The target was an SCP2 domain-containing protein: MKIDEIIEAAQARENDLKLLNHTVLFDLEEDGKILMDASGDDLKITLNPPNDEAETTLILSKENMEELITGELSPMVAFTMGKVKVLGSKGVALKLSGLLEN

The starting nanobody: EVQLVESGGGVVQPGGSLRLSCAASGSPISSLNTYWYRQAAGIERELIATILSDGAIDYVDSVKGRFTISRDNSENTMYLQMNSLRAEDTGLYYCAAEQILRYYITWYWGQGTLVTVSS

Predicted starting complex, target first:
């Protein structure tokens, strides 16, 4: 999927993802950075923001993010196999993984 | 996709002037919120000037009165006129654009143009 298609798929899950109540940065390495701000009433997604600092950063490939969003990759498998590296709050990352599974 | 290309950087003495250009393609520059950022060695990138799609302009205090942001919609280009340059203005200057889309916001970045202010 292209980046904008991955973002659209994430926005389609807004009702679940907005329950995170935190901000997460997805660092897709050479493919860019996606800031997902679920701290307010709505889910706000920004691609390649000027400020890339976040409470929690998930470093993963674009392909792994696509598979997480589509449900082809289990978040627990991704974390245990090292397909996702977590910087910052592991608790926020665990909350997000639970939201992604449904 | 929006692409941004900066030009006009160079070496200049203190008190001198430079004019930077940011040529946009892929979208009318008038439809974007546009910005100049600069980055000195060992420091995080900082915002210095803004011109929004509605024409609103703002500057950080350190450049007010010395720098002027503008755009020419017919050339699809944003400019930064830099006067009374100081050594602390040395750095890599980036133009950036924020595009607000239906379901997300995206930013585009140029590669940067180097400005060196030295005697």

Every structure and outcome here came from comparing computed models of the complex, and nothing was measured.

Isoleucine in place of Tyr104, in the binder's CDR3 (numbered sequentially along the chain), yielded a looser predicted binder. The tyrosine had rested against target Asp4 and Ile7 on a helix and Ile45 and Leu47 on a strand. The mutant could not be placed reliably, but a shorter side chain probably struggled to span both elements.

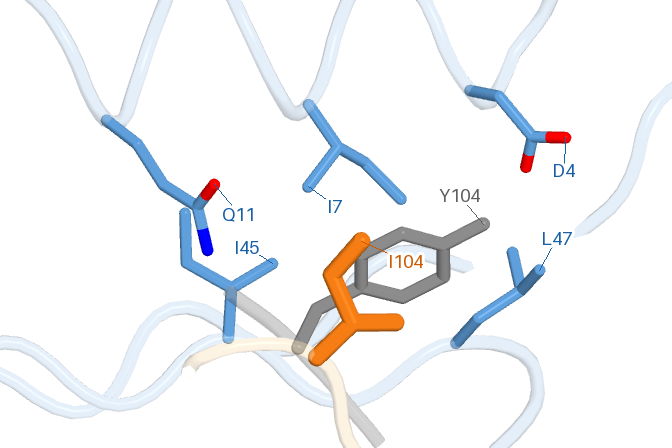
Isoleucine in place of Tyr104, with the old side chain gray, the new one orange, and target Asp4, Ile7, Gln11, Ile45 and Leu47 blue. In every panel, a dashed line is a polar contact in that particular model; some don't hold up in repeat predictions, and the text doesn't count them.

With glutamine in place of Trp107, also in CDR3, predicted affinity was reduced. The tryptophan had made a backbone-to-backbone hydrogen bond with target Leu47 and lain along the target's Asn48, Pro49 and Pro50 loop. Glutamine gave no trustworthy arrangement. Prolines stack well against aromatic rings, so losing that flat surface was the likely cost.

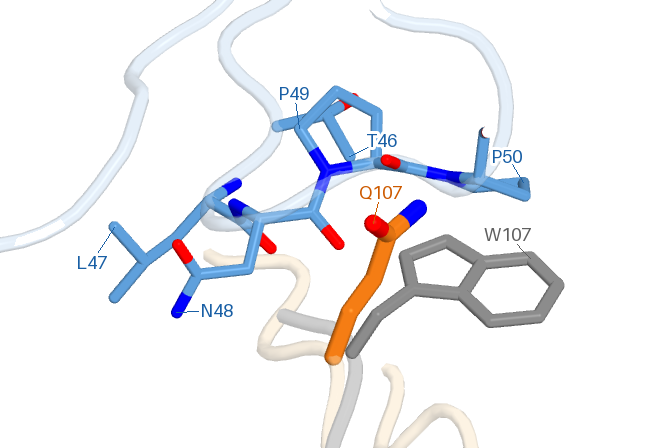
Glutamine in place of Trp107, overlaid on the earlier pose beside target Leu47, Asn48, Pro49 and Pro50.

Modelled binding with histidine in place of Tyr104 deteriorated, and the binder's position became uncertain. Histidine kept a ring, but a smaller, more polar one, presumably a poor match for target Ile7, Ile45 and Leu47.

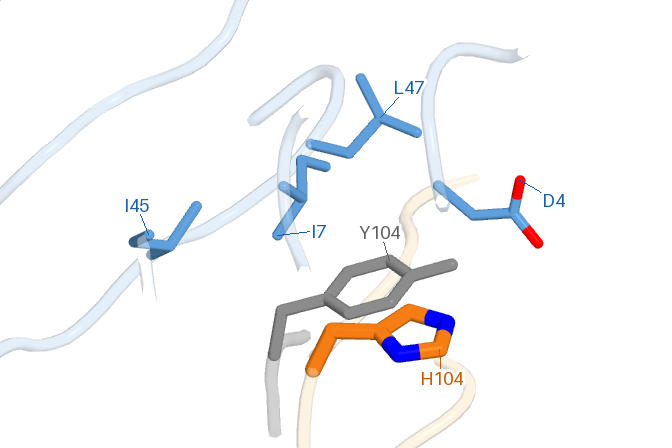
Histidine in place of Tyr104, overlaid on the earlier pose among target Asp4, Ile7, Ile45 and Leu47.

Tyrosine in place of Ile105, in CDR3, produced a mutant expected to bind more loosely. The isoleucine's backbone had hydrogen-bonded to those of target Ile45 and Leu47, like a neighbouring strand in a sheet, while its side chain touched target Thr46. No dependable pose emerged for tyrosine. Side chains that branch at the beta carbon, as isoleucine does, favor strand geometry, and the swap may have removed that support.

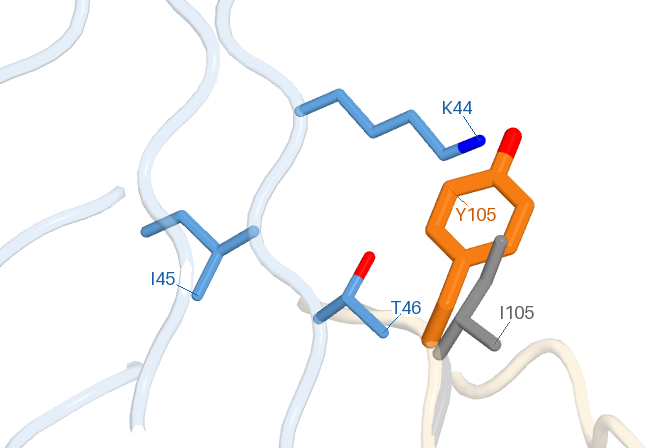
Tyrosine in place of Ile105, near target Lys44, Ile45 and Thr46.

Computed affinity with phenylalanine in place of Ile105 fell. Again the model could not settle on how the chains met. Since both aromatics fared worse, bulk or lost branching beside target Thr46 seemed a likelier cause than tyrosine's hydroxyl.

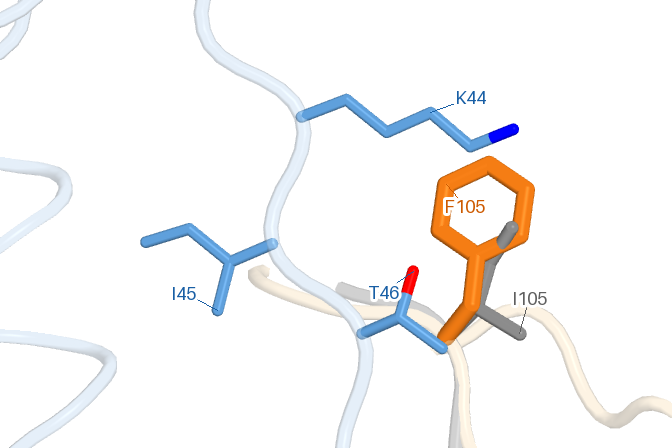
Phenylalanine in place of Ile105, near target Lys44, Ile45 and Thr46.

With phenylalanine in place of Tyr104, predicted binding weakened. This swap removed only a hydroxyl, yet left the complex poorly defined. A polar tip might have suited the surroundings of target Asp4, but the tyrosine had shown no hydrogen bond to the target, so the contacts did not explain the loss.

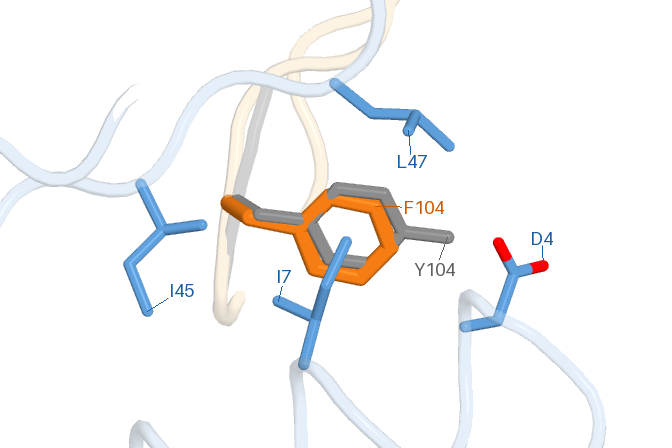
Phenylalanine in place of Tyr104, among target Asp4, Ile7, Ile45 and Leu47.

Leucine in place of Tyr104 gave a weaker binder in the prediction, with no reliable placement. Hydrophobicity alone apparently could not reproduce tyrosine's fit between the target's helix and strand. The starting sequence remained the working design.

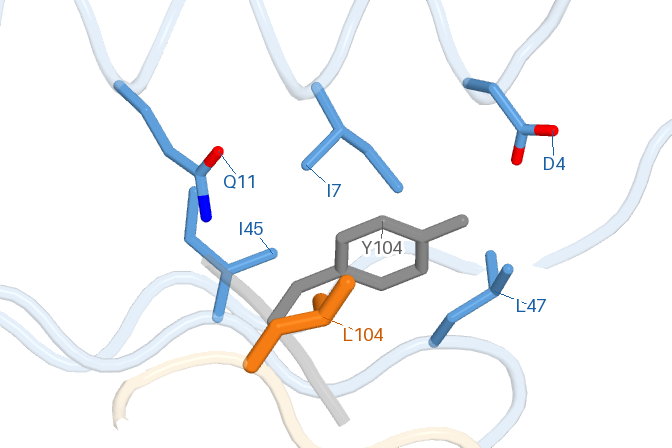
Leucine in place of Tyr104, among target Asp4, Ile7, Gln11, Ile45 and Leu47.

Predicted affinity with leucine in place of Tyr103, in CDR3, improved. The tyrosine had leaned on Glu8 and Gln11 of the target helix, with a hydrogen bond from its backbone to Gln11. Leucine kept that bond and the Glu8 contact but gave up the packing against Gln11. The ring was evidently dispensable, and a smaller side chain may have sat more easily against the helix. This mutant became the working design.

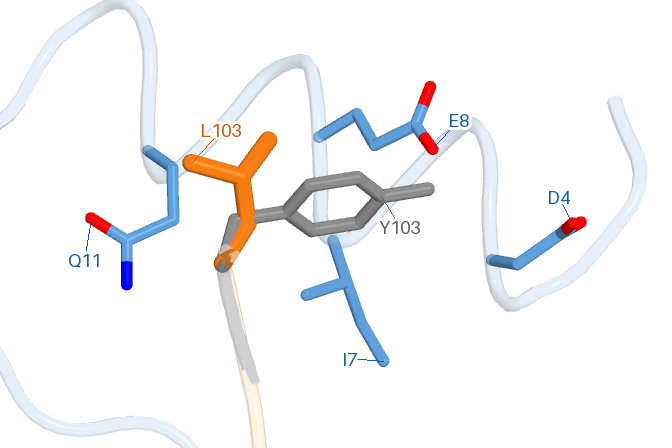
Leucine in place of Tyr103, beside target Asp4, Ile7, Glu8 and Gln11.

On that background, modelled binding with leucine in place of Ile105 deteriorated sharply. The pairing with target Ile45 and Leu47 could no longer be assigned with confidence. Leucine matches isoleucine in size but branches one carbon farther out, which suggested that shape mattered here beyond greasiness.

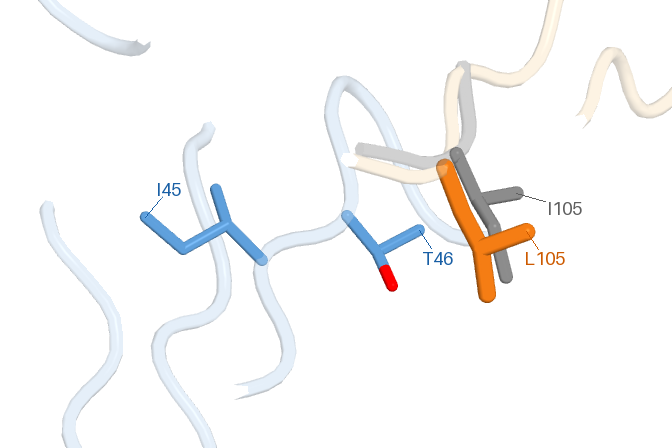
Leucine in place of Ile105, next to target Ile45 and Thr46.

Isoleucine in place of Leu103 yielded a far looser predicted binder. Leucine had touched target Glu8 and bonded through its backbone to Gln11, whereas this mutant had no convincing pose. At this position, branching close to the main chain may have crowded the approach to the helix.

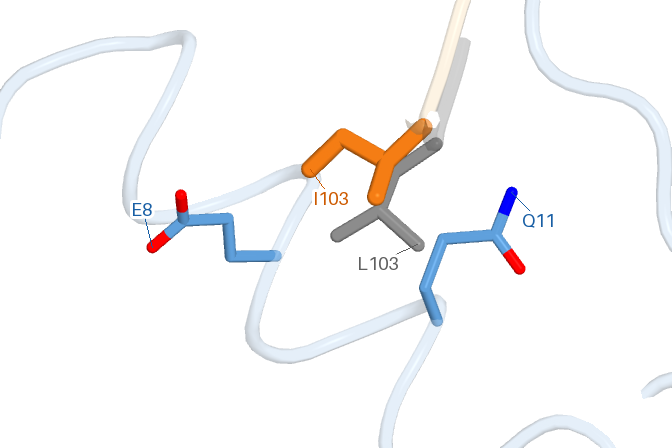
Isoleucine in place of Leu103, next to target Glu8 and Gln11.

With valine in place of Leu103, expected affinity was greatly reduced, and the contacts with target Glu8 and Gln11 became uncertain. Valine is smaller than isoleucine but also beta-branched, strengthening the inference that position 103 disliked an early branch.

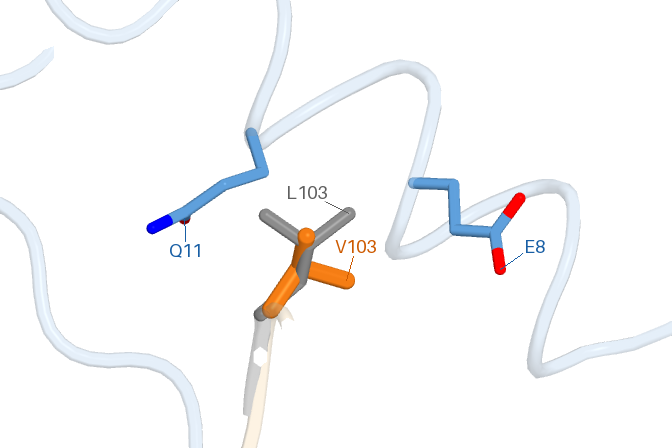
Valine in place of Leu103, next to target Glu8 and Gln11.

Computed binding with tyrosine in place of Thr106, in CDR3, became much worse. The threonine had sat against target Leu47, between the two binder residues that paired with the target's strand. The mutant's position was unresolved, but a large ring plausibly lacked room where the backbones ran so close.

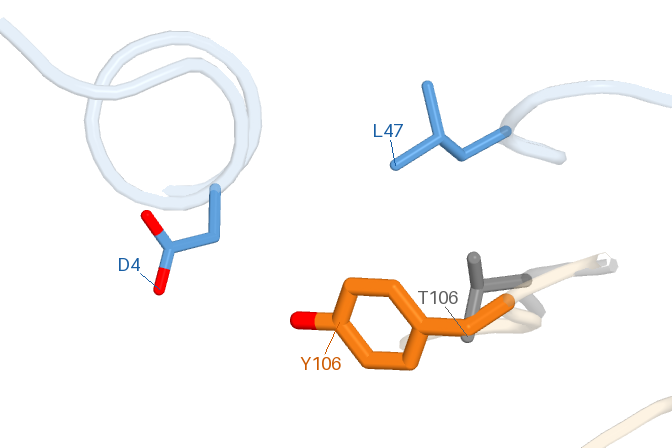
Tyrosine in place of Thr106, overlaid on the earlier pose near target Asp4 and Leu47.

Asparagine in place of Trp107 made for a much weaker binder in the model, without a credible docking arrangement. Like glutamine, this small amide probably could not replace the indole's broad coverage of target Asn48, Pro49 and Pro50.

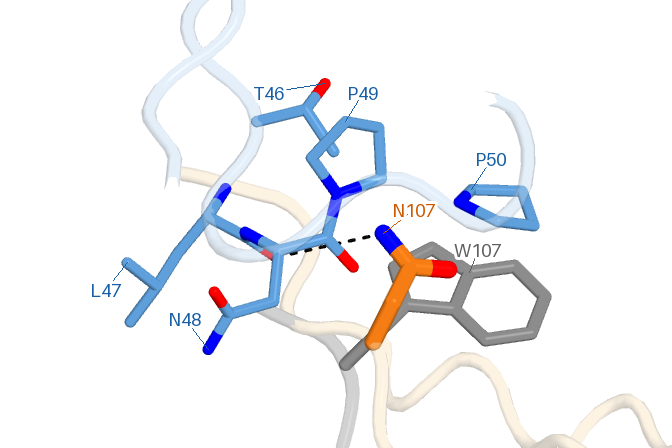
Asparagine in place of Trp107, beside target Leu47, Asn48, Pro49 and Pro50.

Predicted affinity with alanine in place of Thr106 rose. Alanine still touched target Leu47, so a methyl group was enough for that contact. Trimming the side chain may have eased crowding or spared a hydroxyl from burial against a hydrophobic residue, consistent with tyrosine's poor showing. Ala106 joined Leu103 in the working design.

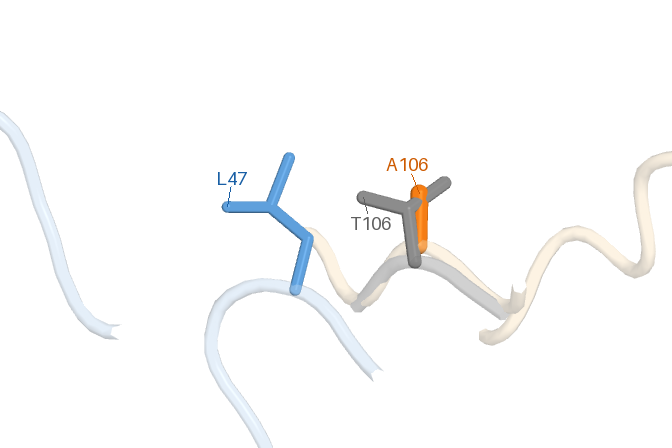
Alanine in place of Thr106, against target Leu47.

With asparagine in place of Trp107, now alongside Ala106, modelled binding deteriorated severely. Once more no firm pose was found. The smaller neighbour apparently did nothing to relieve the need for a large ring on the target's proline loop.

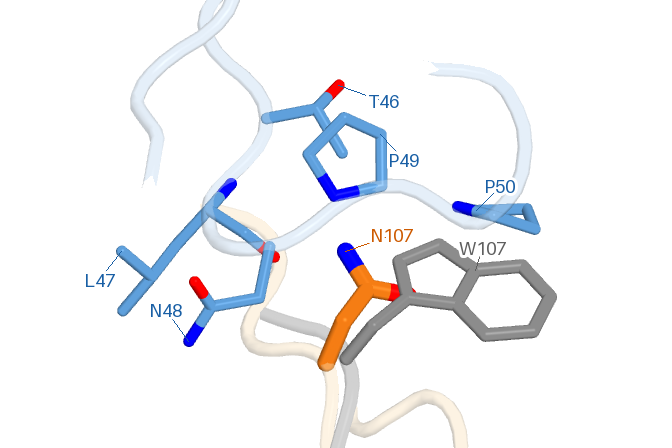
Asparagine in place of Trp107, overlaid on the earlier pose along target Thr46 through Pro50.

Proline in place of Arg102, in CDR3, yielded a tighter predicted binder. Neither residue made a consistent contact with the target, so the interface offered no direct explanation. Proline restricts the backbone and might have held the loop nearer its bound shape. The swap was carried into the working design.

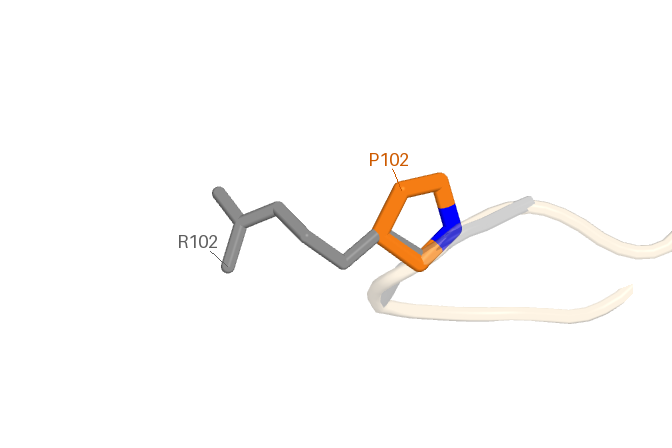
Proline in place of Arg102, with no target residue near enough to draw.

Computed affinity with lysine in place of Ile105 dropped steeply. The backbone hydrogen bonds to target Ile45 and Leu47 survived, but the side-chain contact with Thr46 disappeared. Strand pairing alone thus seemed insufficient, with a flexible, charged chain a poor substitute for compact packing.

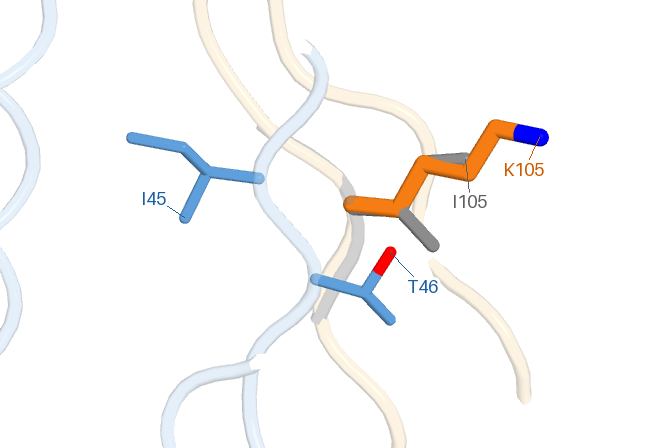
Lysine in place of Ile105, next to target Ile45 and Thr46.

Predicted binding with valine in place of Ile105 remained comparable. Valine preserved both the backbone bonds to target Ile45 and Leu47 and the contact with Thr46. It was the only beta-branched replacement tried there and the only one tolerated, which supported the argument from shape. The working design kept Ile105.

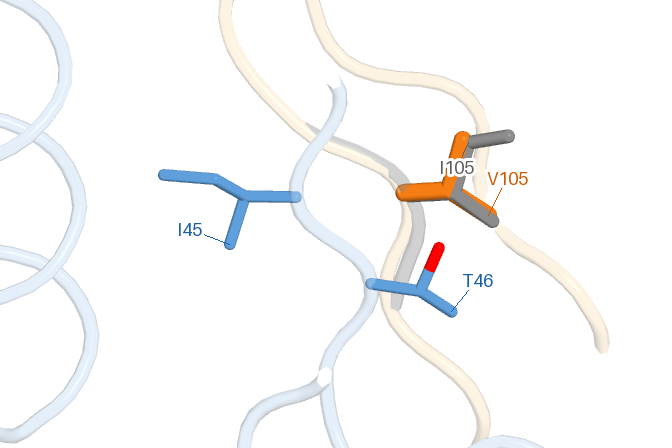
Valine in place of Ile105, next to target Ile45 and Thr46.

The best design overall combined Pro102, Leu103 and Ala106. It had a confidently modelled interface and was predicted to bind far better than the start: EVQLVESGGGVVQPGGSLRLSCAASGSPISSLNTYWYRQAAGIERELIATILSDGAIDYVDSVKGRFTISRDNSENTMYLQMNSLRAEDTGLYYCAAEQILPLYIAWYWGQGTLVTVSS

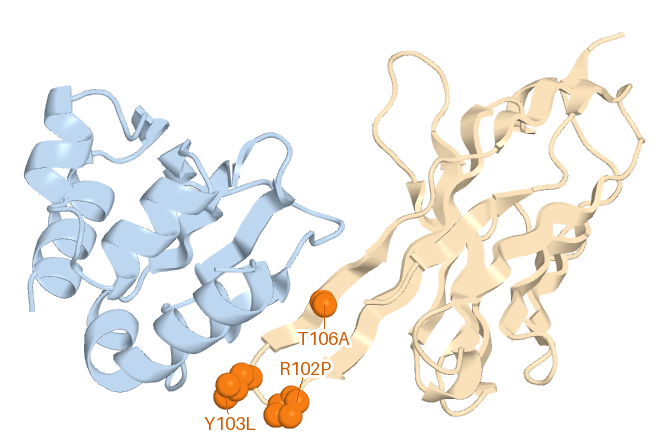
The whole final complex, with the target pale blue, the binder pale orange, and the side chains that differ from the start as orange spheres.

For this target, the predictions favored a CDR3 that ran along the Ile45 to Leu47 strand, held by backbone hydrogen bonds from binder positions 105 and 107. Position 105 needed a beta-branched hydrophobic residue, isoleucine or valine, against target Thr46. Binder Tyr104 bridged the target's helix and strand, and Trp107 covered its proline loop, with no tested replacement matching either. From the binder's framework, Tyr37 and Trp109 also met target Pro50, and Trp109 hydrogen-bonded to the backbone of target Asn48. Framework Glu44 lay near target Glu53, a possible repulsion that no swap tested.

Around that core, the models preferred leucine at 103 against the helix, a small alanine at 106 against target Leu47, and proline at 102, just outside the contacts. They argued against beta-branching at 103, a bulky ring at 106, aromatics, leucine or lysine at 105, small amides at 107, and even a change as mild as phenylalanine at 104.